# Fitting a nanobody to a *Desulfonatronum* structural protein

A surface that mixes oily and polar groups poses a chemical problem: a binder must cover the hydrocarbon without depriving the polar groups of hydrogen-bonding partners. The largely helical site studied here was such a surface. It belonged to a structural protein from *Desulfonatronum* sp. SC1, possibly a single domain of it. All structures and outcomes were computed predictions, and none was measured at the bench.

Target sequence: MHQNNTDGIFEQFSTFEYGLRAMIKQVKTDIDKGHNSIAKLISKYAPSKENTTENYIKYVAAQTGIDRNAGLVSTKTALRNLIKAMVRFENGQNYPVSDKQFEEAYKLL

Starting nanobody: QVKLQQSGGGLVQPGGSLRLSCAASESVSSTDPMGWYRQAPGNQRELVATIFSLGATRYADSVKGRFTISRDNAKNTVYLQMNNLEPGDTAVYYCNLRIPLTVDDRDNYWGQGTQVTVSS

Co-folded model of the target and the binder:
């Protein structure tokens, strides 16, 4: 099956690593475009009080040890730590991202 | 309160395809996981697929490579494209939306259920 929007991506989201790859690409791109602090980044993705954006920002900052307003650079290590914290906040403690899963997704960039 | 309205489903022969849809009554962020669960008679409800965190996805092993979850944020709608259907896919399919409040707490919403029957 072939979709007109982003030709391989719809079909490539059939595994966890391909889906995680998409998240990594988006986060890296947004940091590079100037959403380069935890506060800016999370506010872009979770705008509104229904998502409890403030709790999300606080959680990610605490988990990464990075001040919420500190400048981010999209290094592999920064992306790993951000992604793991973000996925855990969104899905809860029962859906961890392992270092191996991150590494495999990163290789697909 | 968010309501989830499902559509799609029905009767199909083995090898066939179906597409399920689920529309949320309110705006849903890309950081609010949505997904599909299914329940066959006599069984526990089981995860089929979730989409979360900017398009990241997770699939049950039994549907990997055959089912694809996607989301249209403009329509607050999640889809499940089901290809190469097998009799074992026969179940009631439920849409799910989770809205995280904290890492340990979230609101959880379910759709009304859609019957999928794979039979020759």
């Amino acid at each position: 099956m072939h979709q007109n929007n982003t030709d391989g991506i719809f079909e490539q989201f059939s595994t966890f690593e391909y889906g995680l790859r998409a998240m990594i690409k988006q986060v890296k791109t947004d940091i590079d475009k100037g959403h380069n602090s935890i506060a800016k980044l999370i506010s872009k993705y979770a705008p509104s009080k229904e998502n409890t954006t403030e709790n999300y920002i606080k959680y990610v900052a605490a988990q990464t040890g990075i001040d919420r307003n500190a400048g981010l650079v999209s290094t592999k290590t920064a992306l790993r730590n951000l992604i793991k914290a973000m996925v855990r906040f969104e899905n809860g403690q029962n859906y961890p991202v392992s270092d191996k899963q991150f590494e495999e997704a990163y290789k697909l960039l | 309160q968010v309501k989830l309205q499902q559509s799609g489903g029905g009767l199909v022969q083995p090898g066939g395809s179906l597409r399920l849809s689920c529309a949320a009554s309110e705006s849903v962020s890309s950081t609010d996981p949505m997904g599909w669960y299914r329940q066959a008679p006599g069984n526990q409800r089981e995860l089929v697929a979730t989409i979360f965190s900017l398009g990241a996805t997770r699939y049950a092993d039994s549907v990997k490579g055959r089912f694809t979850i996607s989301r249209d944020n403009a329509k607050n709608t999640v889809y499940l494209q089901m290809n190469n259907l097998e009799p074992g896919d026969t179940a009631v399919y439920y849409c799910n939306l989770r809205i995280p409040l904290t890492v340990d707490d979230r609101d959880n919403y379910w759709g009304q259920g859609t019957q999928v029957t794979v039979s020759s």

Numbering runs sequentially along each chain, without an antibody numbering scheme, and residues are the nanobody's unless assigned to the target. Each trial was compared with the parent sequence, the best design up to that point.

## The rim of the interface

Trial 1 combined Ser30Arg in CDR1 with Arg58Leu in CDR2 and gave a better predicted binder. Ser30 had grazed target Tyr45, and the longer arginine also brushed target Gln26. Leu58 made lighter contact with target Tyr95 than Arg58 had. These marginal contacts did not explain the gain, but both replacements entered the parent sequence.

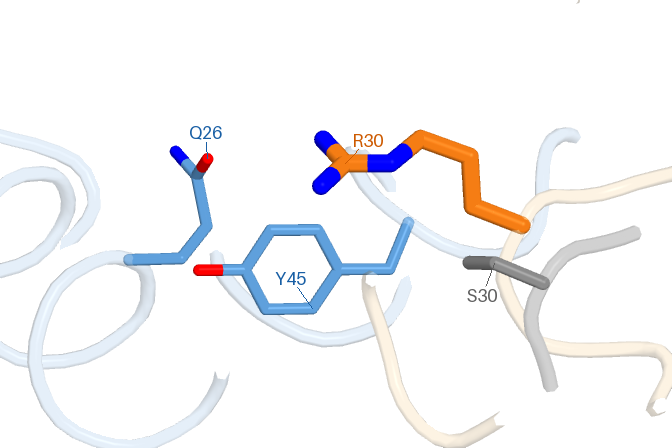
Ser30Arg beside target Gln26 and Tyr45, with the old side chain gray, the new one orange and target residues blue. Only one of the repeated predictions is pictured each time, with dashes for its possible hydrogen bonds; the description keeps to bonds found in a majority of the models.

## Position 54 and the CDR3 loop

Trial 2, Leu54Tyr with Thr102Ser, was disfavored by the calculation. Leu54 had rested against target Met23, Gln26 and Tyr45, and tyrosine added target Ala22, while position 102 remained peripheral. However, Ser29 lost its hydrogen bond to the target Tyr45 backbone, Thr31 left target Tyr56, and the Ser53 backbone lost its bond to target Glu90. The ring may have been accommodated at its neighbors' expense.

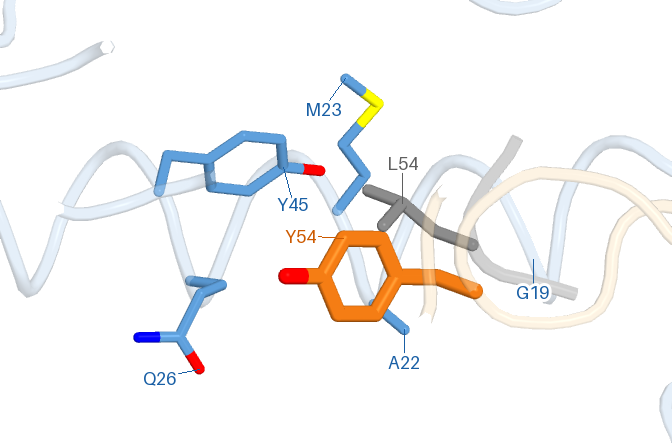
Leu54Tyr near target Ala22, Met23, Gln26 and Tyr45, with the old binder laid onto the new pose.

Trial 3 paired Leu54Trp with Pro100Thr and was expected to be a much weaker binder. The complex could not be modelled reliably. Tryptophan demanded far more room than leucine, and threonine removed a rigid ring that had lain against target Phe89 and Glu90. Either could have been responsible.

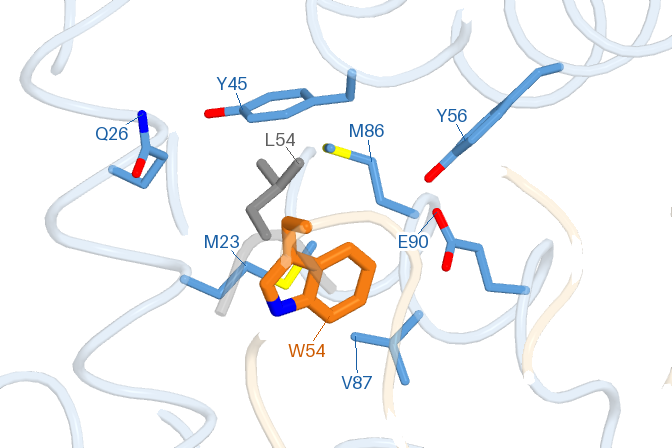
Leu54Trp among target Met23, Gln26, Tyr45, Val87 and Glu90.

In trial 4, Tyr59Arg and Pro100Ala left predicted binding about the same. Alanine kept target Phe89 but lost target Glu90, and Arg59 brushed target Phe13 as well as Thr15. Leu47 and Leu58 also met target Phe13, and Asp61 hydrogen-bonded to target Ser14. Gains and losses may have cancelled, and the parent sequence was retained.

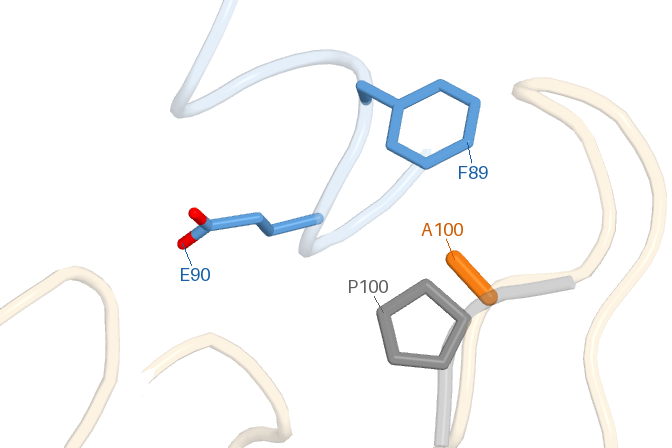
Pro100Ala beside target Phe89 and Glu90.

Trial 5 introduced Leu54Phe, Thr102Leu and Val103Leu, producing a far poorer predicted binder with no dependable placement. Every side chain had grown. Val103 had already fitted against target Tyr59, Arg88 and Phe89, so crowding there was one possible cause.

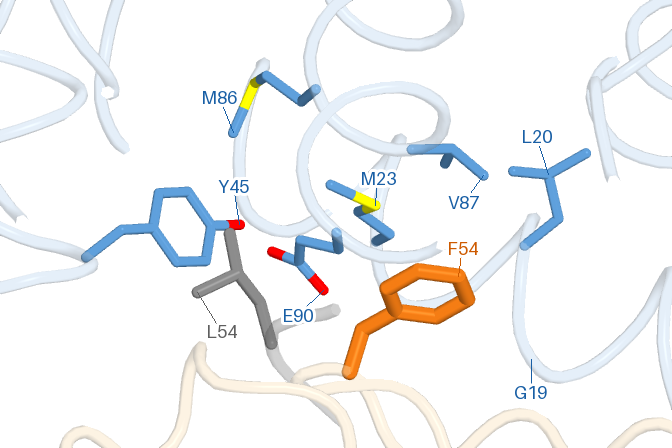
Leu54Phe near target Leu20, Met23, Tyr45 and Val87.

The calculation disfavored trial 6, which comprised Leu54Tyr, Tyr59Asn and Arg106Gln. Of leucine's partners, Tyr54 kept only target Met23. Asn59 lost a light contact with target Thr15, and the shorter Gln106 lacked arginine's hydrogen bond to the target Phe89 backbone. The Ser29 and Ser53 bonds lost in trial 2 disappeared again, suggesting a generally looser fit.

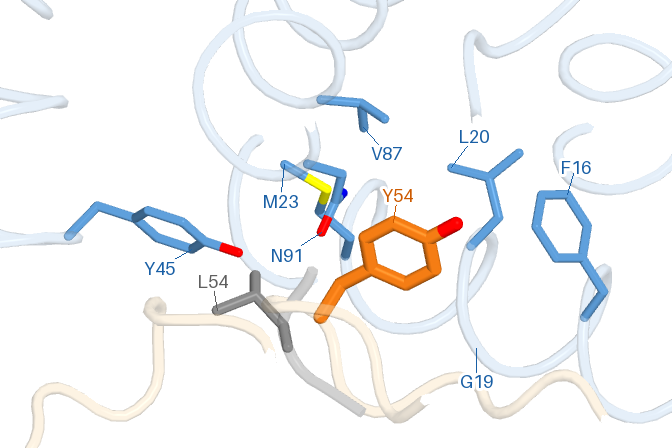
Leu54Tyr near target Phe16, Met23, Tyr45 and Asn91, with the old binder laid onto the new pose.

Trial 7, Leu54Arg with Leu58Lys, was expected to bind more weakly. Arg54 kept target Met23 and formed a salt bridge with target Glu90, but left target Gln26 and Tyr45, while Lys58 found no stable partner. The nanobody moved, and Ser53 lost both its contact with target Met23 and its backbone bond to target Glu90. The ion pair apparently did not repay these losses.

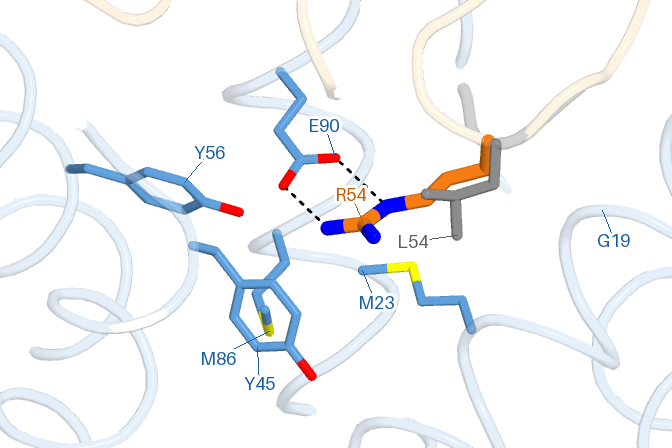
Leu54Arg near target Met23, Tyr45 and Glu90, with the old binder laid onto the new pose.

## CDR1 and the surface around target Glu90

Ser29Phe, Thr31Gly and Pro100Ile made trial 8 a much poorer predicted binder, without a credible bound structure. Phenylalanine lacked the hydroxyl of Ser29, and glycine removed the side chain that had met target Tyr45, Tyr56 and Glu90. Isoleucine put a branched group in place of proline's compact ring. Their effects could not be separated.

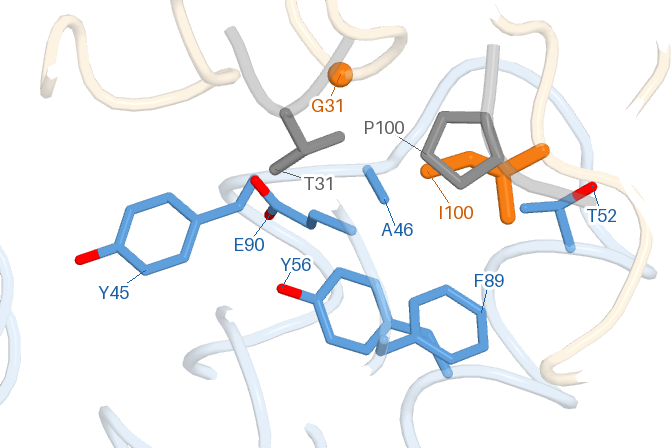
Pro100Ile and Thr31Gly near target Tyr45, Tyr56, Phe89 and Glu90.

Trial 9 carried Arg30Thr, Gly55Ala and Pro100Leu and was strongly disfavored by the calculation, which again settled on no orientation. Arg30 had made only light contacts. Gly55 had lain near target Gly19, where even a methyl group might have intruded, and leucine may have been too large beside target Phe89.

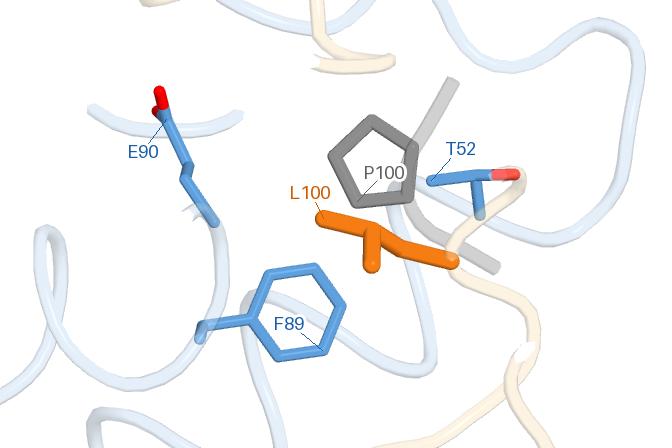
Pro100Leu beside target Thr52, Phe89 and Glu90.

With Thr31Leu and Val103Pro, trial 10 was a poorer predicted binder. Leu31 kept threonine's partners and added target Ala46. Pro103 retained target Tyr59 and Phe89 but lost target Arg88. Proline also restricts the backbone and removes an amide hydrogen, which may have mattered more than the lost contact.

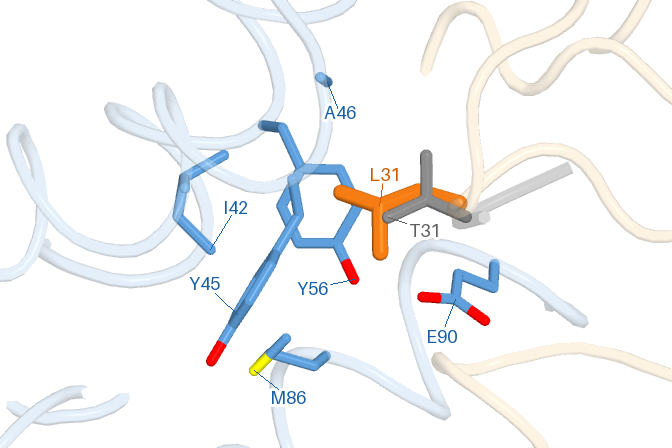
Thr31Leu against target Tyr45, Ala46, Tyr56 and Glu90.

Trial 11 brought together Pro33His, Arg98Glu and Thr102Met and was expected to be a weaker binder. Where Pro33 had skimmed target Glu90 and Asn91, histidine pressed against both and hydrogen-bonded to the backbone of the former. Met102 settled against target Asn55. However, Glu98 lost arginine's hydrogen bond to target Asn91, and Ser29 and Thr31 released target Tyr45. Reversing a charge near an acidic target residue may have added to the cost.

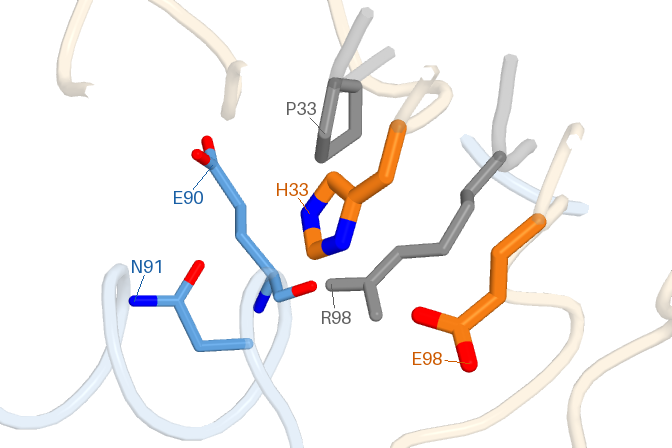
Pro33His and Arg98Glu beside target Glu90 and Asn91.

## CDR2 and its neighboring loops

Trial 12 combined Phe52Leu, Leu54Tyr and Val103Ala and was a far better predicted binder. The nanobody shifted, and Tyr54 left target Gln26 and Tyr45 for a hydrophobic pocket lined by target Phe16, Gly19, Leu20, Met23, Val87 and Val97. Leu52 kept target Asn91 and exchanged target Phe16 for Tyr95, while Ala103 retained only target Tyr59. Pro33 closed on target Asn91, and the Ser53 backbone hydrogen-bonded to it, although Ser29 and Thr31 gave up contacts.

Tyrosine had not filled this pocket in trials 2 and 6, when Phe52 lay against target Phe16. The smaller residues at 52 and 103 may therefore have let the ring enter, though no trial isolated either. All three replacements passed into the parent sequence.

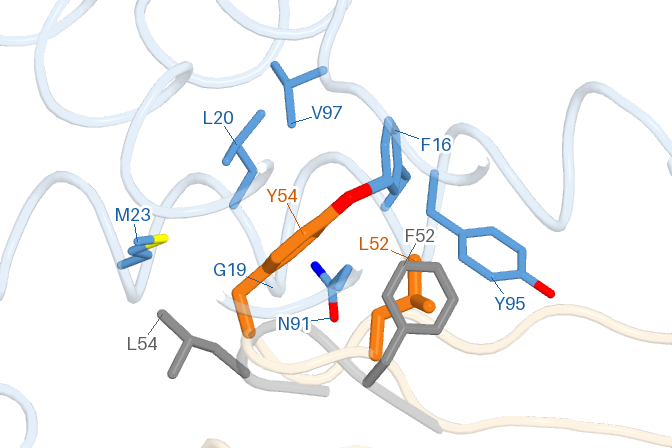
Leu54Tyr and Phe52Leu among target Phe16, Leu20, Met23, Asn91, Tyr95 and Val97, with the old binder laid onto the new pose.

Trial 13, with Leu52Tyr, Pro100Asn and Ala103Ile, was expected to be a far weaker binder and yielded no trustworthy complex. It restored bulk at 52 and 103, possibly obstructing the new orientation, and also placed a polar amide where proline had met target Phe89.

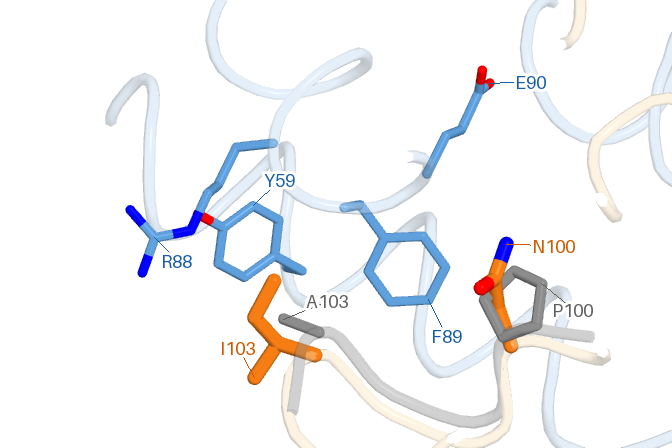
Ala103Ile and Pro100Asn near target Tyr59, Arg88, Phe89 and Glu90.

The calculation strongly disfavored Arg30Leu, Tyr54Ile and Thr57Ser in trial 14. Ile54 kept target Phe16, Gly19 and Met23 but no longer reached target Leu20, Val87 or Val97. The nanobody moved, and Pro33 left target Asn91. Positions 30 and 57 had made only glancing contacts, so an underfilled pocket was the likeliest explanation.

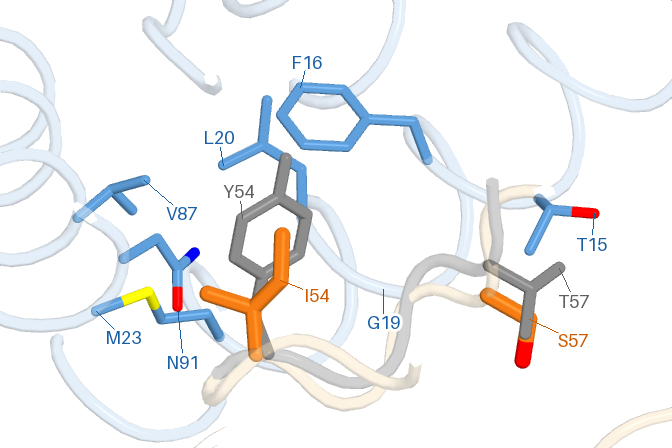
Tyr54Ile and Thr57Ser near target Thr15, Phe16, Leu20, Met23 and Val87.

Trial 15, Pro33Ile with Thr102Ser, gave a much poorer predicted binder. Ile33 still met target Asn91, Ser102 lay against target Asn55, and Thr31 regained target Glu90. Tyr54 lost target Val97, hinting at shallower seating, but the contacts did not account for so large a decline.

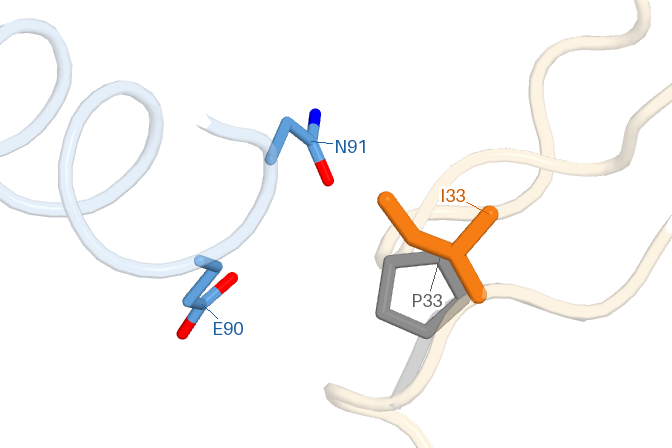
Pro33Ile beside target Glu90 and Asn91.

Trial 16 introduced Ser53His, Thr102Asn and Arg106His and was heavily disfavored by the calculation, leaving the binding geometry unresolved. Ser53 had hydrogen-bonded to target Glu90 and Asn91 at close quarters, where an imidazole may not have fitted. Histidine at 106 probably also lacked arginine's reach to the target Phe89 backbone.

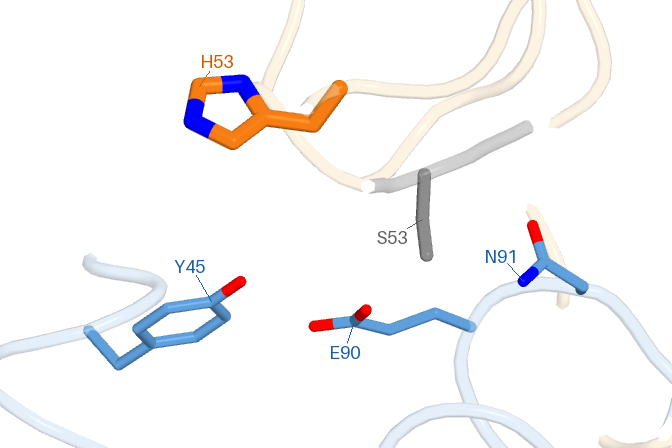
Ser53His near target Tyr45, Glu90 and Asn91, with the variant laid onto the earlier design's pose.

Leu58Ser and Pro100Tyr in trial 17 were expected to give a much weaker binder, and no reliable arrangement emerged. Serine removed hydrocarbon that by now rested against target Tyr95, while tyrosine may have crowded target Phe89 and Glu90.

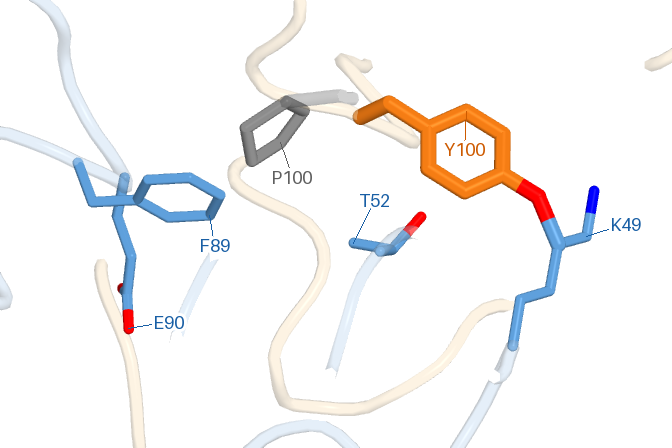
Pro100Tyr near target Lys49, Thr52, Phe89 and Glu90.

## What the site asked of a binder

The best design came from trial 12 and carried Ser30Arg, Phe52Leu, Leu54Tyr, Arg58Leu and Val103Ala. It was a far better predicted binder than the starting nanobody, although its modelled interface was only moderately certain.

Final sequence: QVKLQQSGGGLVQPGGSLRLSCAASESVSRTDPMGWYRQAPGNQRELVATILSYGATLYADSVKGRFTISRDNAKNTVYLQMNNLEPGDTAVYYCNLRIPLTADDRDNYWGQGTQVTVSS

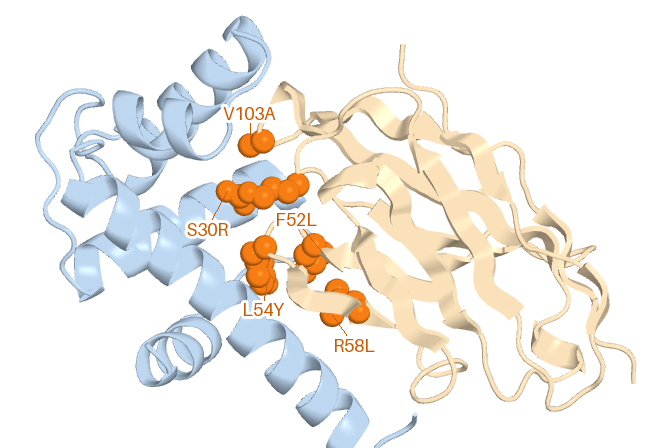
The final complex, with the target pale blue, the binder pale orange and side chains that differ from the start shown as orange spheres.

The predictions favored an interface centered on CDR2. Tyr54 filled the target pocket bounded by Phe16, Leu20, Met23, Val87 and Val97, but did so only in the company of the smaller Leu52 and Ala103. The compact hydroxyl of Ser53 served target Glu90 and Asn91, while Leu52 and Leu58 covered target Tyr95. Around this center, Thr31 met target Tyr45 and Pro33 met target Asn91. In CDR3, Pro100 lay against target Phe89, the Leu101 backbone bonded to target Asn55, and the long Arg106 reached the target Phe89 backbone.

The calculations argued against bulk at 53 and 103, against shortening Tyr54 once it was seated, and against replacing Pro33 or Arg106. At position 100, only proline and alanine appeared in designs that kept a defined complex. Because replacements always came in groups, these preferences remained inferences. Overall, the predictions favored a well-buried aromatic ring with compact neighbors, and disfavored added contacts that displaced the surrounding hydrogen bonds without supplying a better fit.